The target is a DUF1579 domain-containing protein from Pseudomonadota.

Target sequence: MRAFVLALALASCAAPAPVDPMAPLQPLLGCWRGTFEGQPNIYDERCFERLGAHVVDVHTVQPTTYSGETTYHWDEAQHEIVWAYAASDGGRSNGVMTPEAGRLLFPPHAYRGADGSEQRLRSVWTIEGERFSTVSERFENGAWVALMRIDYERASESE

Starting minibinder: LEGRKPLLVVHIDNYTISIYRLESGDYAVKIEHDVEGEIFTFYAVIEAESKEPLLPIELFRVAYEAVGIVEENREEIEEEVERRR

A model of the two together, with the target as the first chain:
């Protein structure tokens, strides 16, 4: 009796972590001013800061009291950049971020509102030098529907 | 509106605008004008564009409209303040 055993490659070893897992966020470090499509009097002020192995991004929507904070870190087990968002109103979200040439992808994730509601969102960020944009969509009735576009420019080094 | 936590607050000049969700799904807007420590309060209603669960971006639209209400009525508000003072 001949047993044909294909040697199953037991590639249980995780791929090595990148030298700098936060490198995809490097172009975003510093402060930005964003304009919302269709809402010229509302501005997003957003700053990304490197904190050791993590990146933290804090934003405020002027002239409102709304703010939010996102923490980005490398997840060794998933081999992914993971993020968690907390808003001043109690809203929360979390997910993974997938870097791509000139873009950062935010695959479908839950947004849990302060009111206990839950919605499914996705986003793509496009980075072009001293500018980047965010495009977000919401899942409604079996389809992805445009929700928001924000266009950011670097804030001057006025501080 | 009394005692309720607003969904969003907007500060412009000496005005404070507080936004609340009504049972109808529309928004109540409380406009407080501070003149040398005396608060003058005005109310408006803004219709919701959707009955979907709320995201912050809808509140930013409502904030934009609420600012517009203040701007459109500045002169009338100032005249009322002057009459009372």
């Amino acid at each position: 009796m001949r047993a044909f055993v294909l040697a199953l490659a037991l590639a249980s070893c995780a791929a090595p972590a990148p030298v700098d897992p936060m490198a995809p966020l490097q172009p975003l470090l510093g402060c930005w001013r964003g304009t919302f499509e269709g809402q010229p009097n509302i501005y997003d002020e957003r700053c990304f800061e490197r904190l050791g192995a993590h990146v933290v991004d804090v934003h405020t929507v002027q002239p409102t009291t709304y703010s939010g904070e996102t923490t980005y870190h490398w997840d060794e087990a998933q081999h992914e950049i993971v993020w968690a968002y907390a808003a001043s109103d109690g809203g929360r979200s979390n997910g993974v971020m997938t870097p791509e040439a000139g873009r950062l992808l935010f695959p479908p994730h839950a947004y849990r509102g302060a009111d206990g509601s839950e919605q499914r969102l996705r986003s793509v960020w496009t980075i072009e030098g001293e500018r980047f944009s965010t495009v977000s969509e919401r899942f409604e009735n079996g389809a992805w529907v445009a929700l928001m576009r924000i266009d950011y420019e670097r804030a001057s080094e006025s501080e | 509106l009394e005692g309720r936590k607003p969904l969003l607050v907007v500060h412009i000049d000496n005005y404070t605008i507080s936004i609340y969700r009504l049972e109808s799904g529309d928004y109540a807007v409380k406009i407080e004008h501070d003149v040398e420590g005396e608060i003058f309060t005005f109310y408006a209603v803004i219709e919701a564009e959707s009955k979907e669960p709320l995201l912050p971006i809808e509140l930013f639209r409502v904030a934009y409209e609420a600012v517009g209400i203040v701007e459109e009525n500045r002169e009338e508000i100032e005249e009322e303040v002057e009459r009372r003072r």

Every structure and every effect on binding described here is computed rather than measured.

## Round 1: Leu55Pro

Binder Leu55, in the loop just before the first helix, rests against the target's Tyr111, Gln119, Arg138 and Leu147. With proline there, the design ranks worse than the starting sequence, which remains the template. The mutant cannot be placed reliably on the target. Proline probably lacks leucine's reach and may constrain the loop.

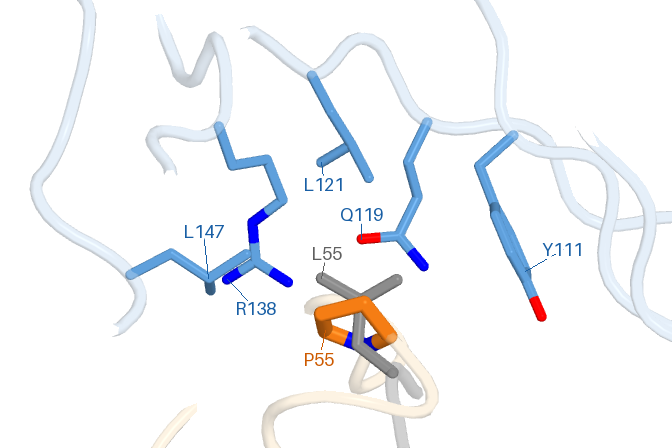
Leu55Pro, with the old side chain in gray, the new one in orange, and target Tyr111, Gln119, Leu121, Arg138 and Leu147 in blue. Only one of the repeated predictions is pictured each time, with dashes for its possible hydrogen bonds; the description keeps to bonds found in a majority of the models.

## Round 2: Leu8Ser

On the binder's first strand, Leu8 lies against target Thr64 and Tyr66. Predicted affinity decreases sharply with serine. No dependable binding mode emerges, but a small hydroxyl side chain is presumably a poor substitute for leucine's nonpolar cover of the tyrosine ring.

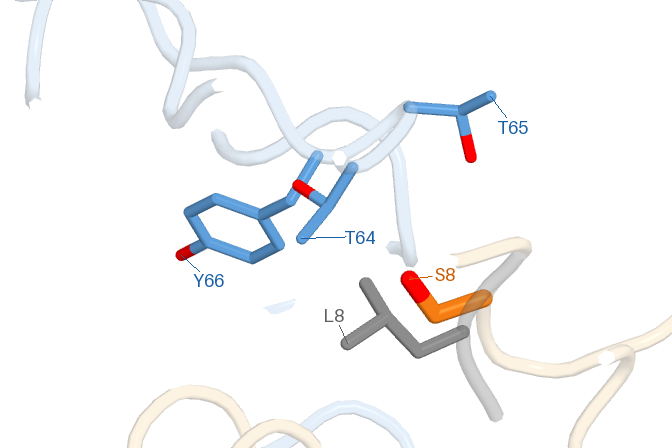
Leu8Ser beside target Thr64, Thr65 and Tyr66.

## Round 3: Pro56Trp

Pro56 begins the binder's first helix and touches target Tyr66 and Tyr111. Tryptophan is disfavored by the calculation. It keeps both tyrosines and also reaches target Met148, so the contacts alone do not explain the loss. Proline's compact, rigid ring may matter more than added surface.

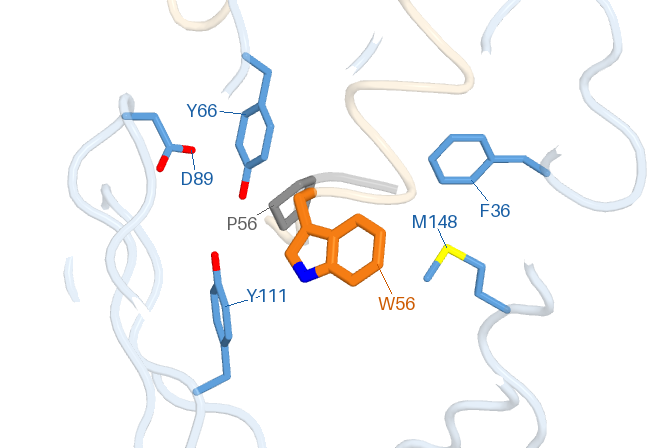
Pro56Trp among target Phe36, Tyr66, Asp89, Tyr111 and Met148.

## Round 4: Leu8Asn

Asparagine now replaces the binder leucine that covers target Thr64 and Tyr66. Predicted binding is reduced. Asn8 still touches Thr64 but leaves Tyr66, which suggests that a polar amide of similar size cannot supply the same hydrophobic packing.

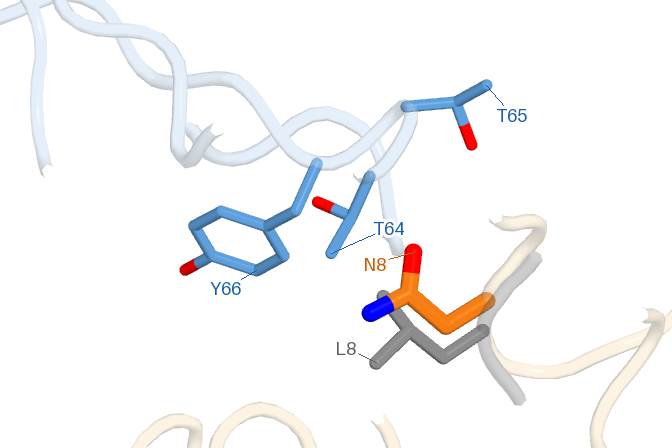
Leu8Asn with target Thr64, Thr65 and Tyr66.

## Round 5: Pro56Asp

This mutation puts aspartate where the binder's proline meets target Tyr66 and Tyr111. It ranks worse, and the starting sequence is still the template. The resulting pose is too uncertain to read, though a carboxylate would probably be costly to strip of water against these aromatic rings.

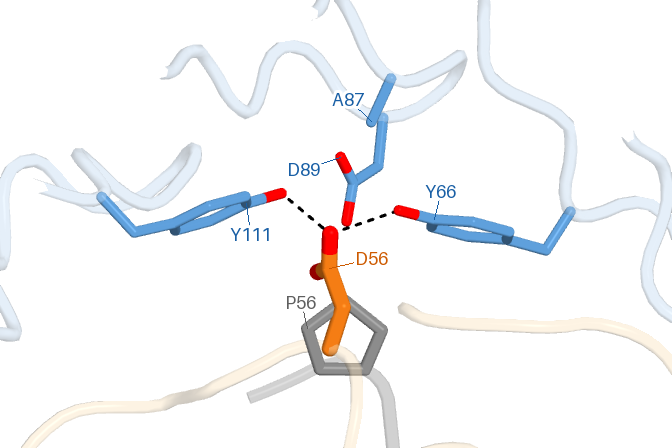
Pro56Asp near target Tyr66, Ala87, Asp89 and Tyr111.

## Round 6: Val9Asn

Binder Val9 leans on target Thr65 and hydrogen bonds to it through the main chain, including a backbone-to-backbone pairing. Asparagine is favored by the calculation, and this design becomes the template. Curiously, Asn9 makes no consistent contact with the target in this model, so local interactions do not account for the gain. The binder may have settled differently, since its Tyr64 also changes neighbors.

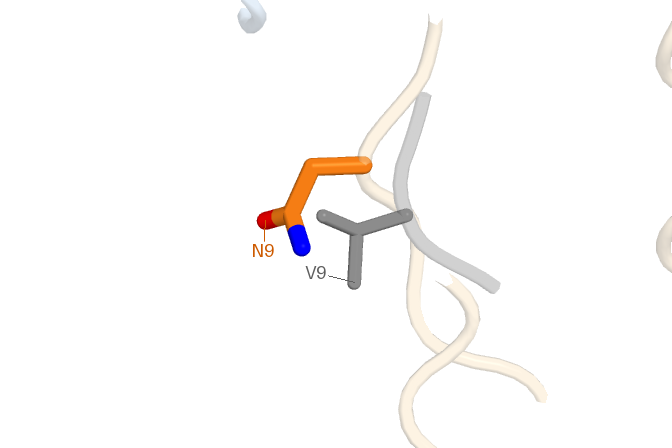
Val9Asn, with the old binder superimposed on the new pose and no target residue near enough to draw.

## Round 7: Tyr64Ser

Tyr64, on the binder's first helix, originally touched target Pro40 and Asn41, and in the current template lies against Asn41, Ile42 and Pro63. With serine, predicted affinity increases greatly, making Val9Asn + Tyr64Ser the template.

Ser64 sits against target Gln39 and Ile42. Its backbone hydrogen bonds to target Asn41, and its hydroxyl bonds to that residue's backbone. Elsewhere, binder Val67 gains contact with Asn41, while binder Glu52 loses contact with target Glu140. The smaller side chain plausibly lets the helix nestle against this target loop, and parting the like-charged glutamates may help too.

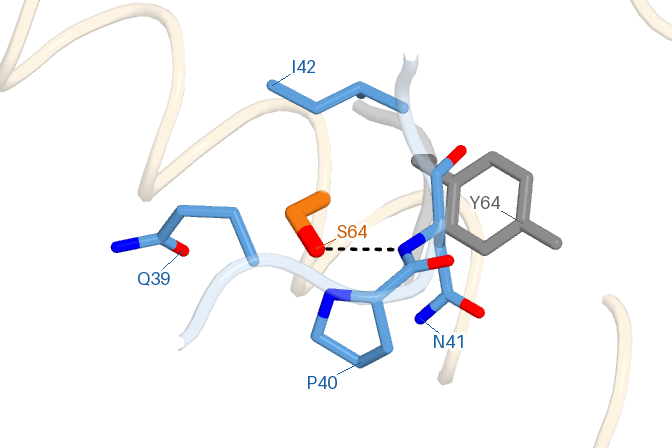
Tyr64Ser with target Gln39, Pro40, Asn41 and Ile42, the old binder superimposed on the new pose.

## Round 8: Phe60Tyr

Binder Phe60 projects from the helix into a hydrophobic patch formed by target Phe36, Ile42, Val61 and Tyr66. Adding a hydroxyl to its ring reduces predicted binding. Tyr60 retains those partners and adds target Met148. Binder Leu54 gains a backbone hydrogen bond to target Asp115 and binder Leu59 reaches Tyr66, but binder Pro53 loses its backbone bond to target Gln119. The hydroxyl may fit poorly in the patch and disturb the preceding loop.

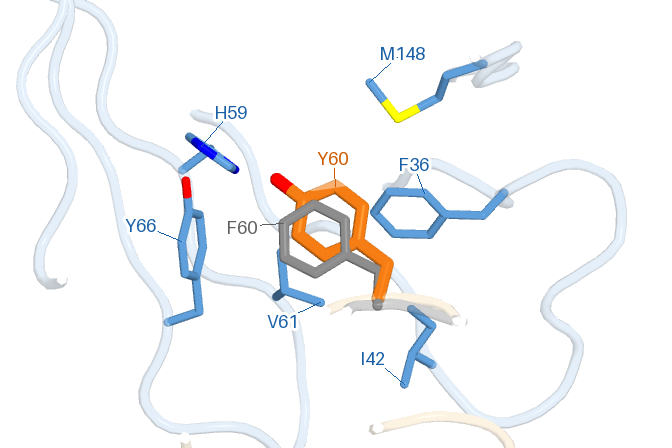
Phe60Tyr among target Phe36, Ile42, His59, Val61, Tyr66 and Met148.

## Round 9: Val10Trp

Val10, on the binder strand, contacts target Pro63 and Thr64. The tryptophan mutant ranks worse. Trp10 keeps both partners, but its neighbors suffer: Asn9 stops packing against target Thr65, His11 loses its backbone bond with Pro63, and Ile12 lets go of the same proline. The bulky indole seems to pry the strand away.

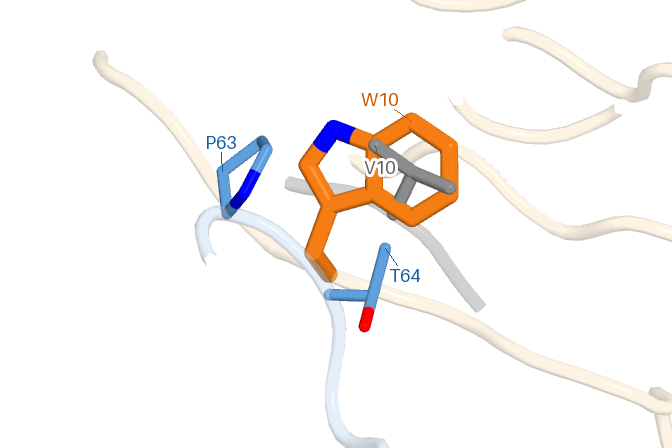
Val10Trp against target Pro63 and Thr64.

## Round 10: Asn9Gln

In the current template, binder Asn9 engages target Thr65 as valine once did, through packing and main-chain hydrogen bonds. Lengthening it to glutamine leaves predicted binding essentially unchanged, so asparagine stays. Gln9 gives up the packing but keeps the hydrogen bonds, which hints that the backbone does most of the work here.

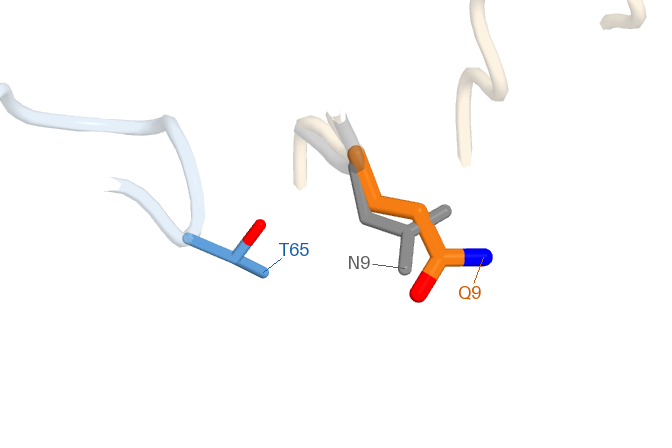
Asn9Gln beside target Thr65.

## Round 11: Val67Phe

Farther along the binder helix, Val67 touches target Asn41 and Pro63. The calculation disfavors phenylalanine. The ring reaches the same residues, but binder Val10 loses target Thr64 and binder Ile12 loses Pro63. Helix and strand both meet Pro63, so extra bulk on one probably displaces the other.

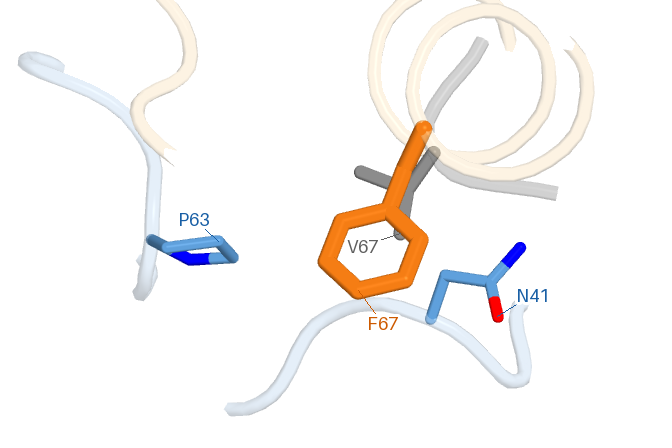
Val67Phe with target Asn41 and Pro63.

## Round 12: Leu8Tyr

Binder Leu8, still against target Thr64 and Tyr66, becomes tyrosine. The design ranks far worse. Tyr8 keeps only Thr64. Although binder Phe60 picks up target Met148, binder Asn9 no longer packs against target Thr65, and binder Pro53 loses its bond to target Gln119. Since smaller polar residues are also disfavored, this site appears to need both leucine's shape and its nonpolar character.

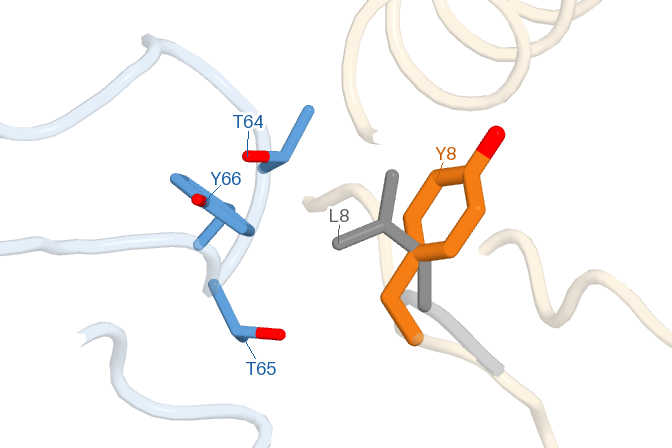
Leu8Tyr near target Thr64, Thr65 and Tyr66.

## Round 13: Asn9His

Histidine takes the place of the binder asparagine paired with target Thr65. Predicted affinity stays about level, and the template is kept. His9 preserves both the backbone bonds and the packing, again consistent with a position that accepts several side chains.

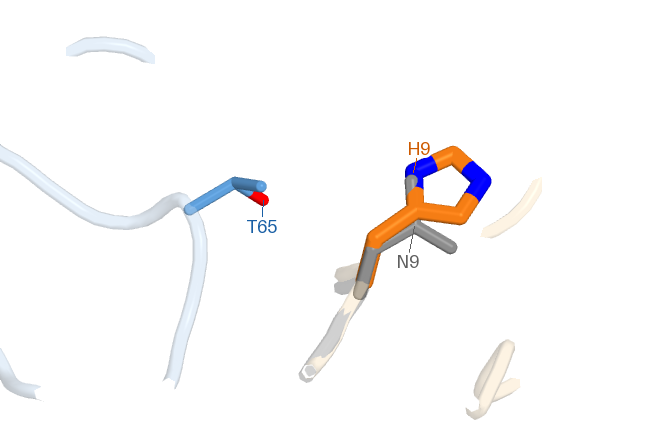
Asn9His beside target Thr65.

## Round 14: Phe60His

The binder's phenyl ring among target Phe36, Ile42, Val61 and Tyr66 is exchanged for an imidazole. Predicted affinity decreases. His60 loses Phe36 while holding the others. As with tyrosine, the likely problem is a polar group in a hydrophobic site.

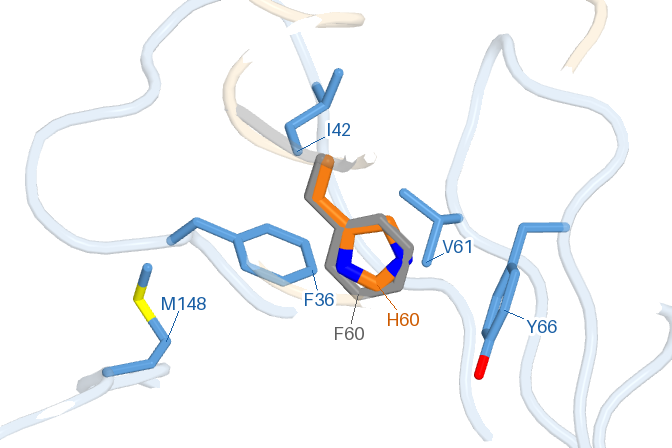
Phe60His among target Phe36, Ile42, Val61, Tyr66 and Met148.

## Round 15: His11Asn

Binder His11 meets the target through a backbone-to-backbone hydrogen bond with Pro63. The asparagine mutant ranks about the same and is not carried forward. That bond survives, as expected for a main-chain interaction, and new packing between binder Pro53 and target Gln119 brings no evident benefit.

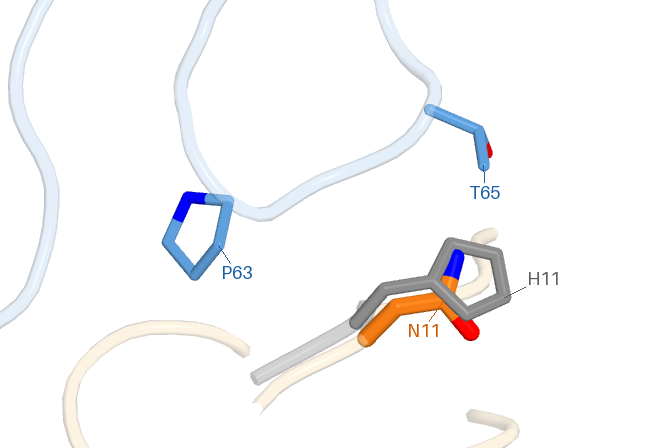
His11Asn with target Pro63 and Thr65.

## Round 16: Phe60Leu

Leucine replaces binder Phe60 against target Phe36, Ile42, Val61 and Tyr66. Predicted binding is practically unchanged, and the template keeps phenylalanine. Leu60 holds all of these except Ile42, while binder Asn9 loses its packing against target Thr65. Set beside tyrosine and histidine, this suggests that hydrophobicity matters more here than aromaticity.

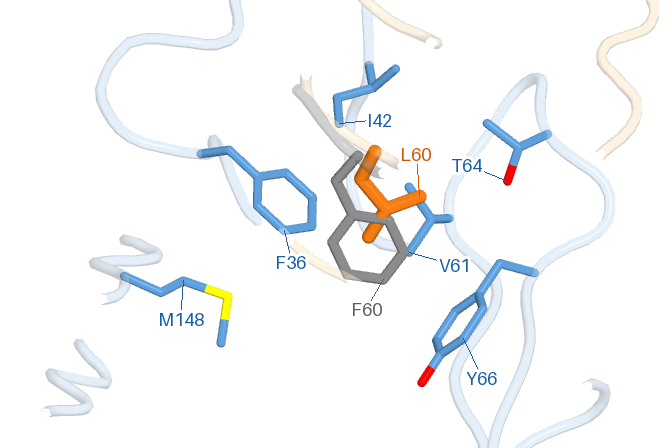
Phe60Leu among target Phe36, Ile42, Val61, Thr64, Tyr66 and Met148.

## The final design and what the target favors

The best design is Val9Asn + Tyr64Ser, which ranks far better than the start and has a confidently predicted interface.

Final sequence: LEGRKPLLNVHIDNYTISIYRLESGDYAVKIEHDVEGEIFTFYAVIEAESKEPLLPIELFRVASEAVGIVEENREEIEEEVERRR

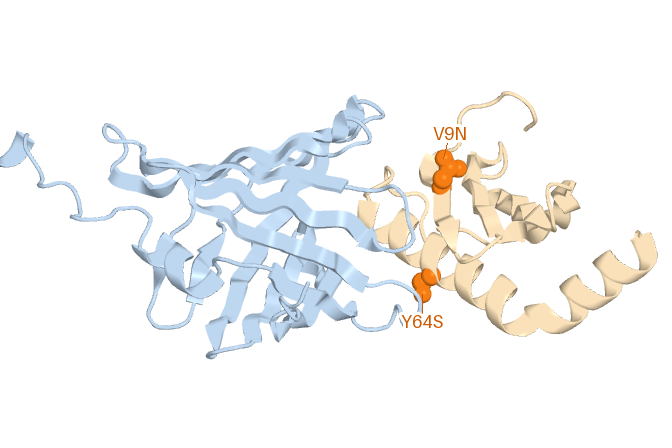
The final complex, with the target in pale blue, the binder in pale orange, and the mutated side chains Asn9 and Ser64 as orange spheres.

The predictions favor a binder strand lying along target residues 63 to 66, held by backbone hydrogen bonds from binder positions 9 and 11. Asparagine, glutamine and histidine serve about equally at 9, as do histidine and asparagine at 11. The packing positions are more selective: Leu8 is preferred over serine, asparagine or tyrosine against target Tyr66, and Val10 over tryptophan.

In the binder's loop and helix, the calculation favors a nonpolar face. Leu55 and Pro56 meet target Tyr111, the untested Ile57 touches target Leu147 and Met148, and phenylalanine or leucine at 60 covers target Phe36, Val61 and Tyr66. Beside target Asn41, it prefers a small hydrogen-bonding serine at binder position 64 and a compact valine at 67.

The changes to avoid, on these predictions, are polar groups at binder positions 8, 56 and 60, proline at 55, and large aromatic rings at 10, 56 and 67. A bigger side chain can keep or even extend its own contacts while the interface as a whole ranks worse.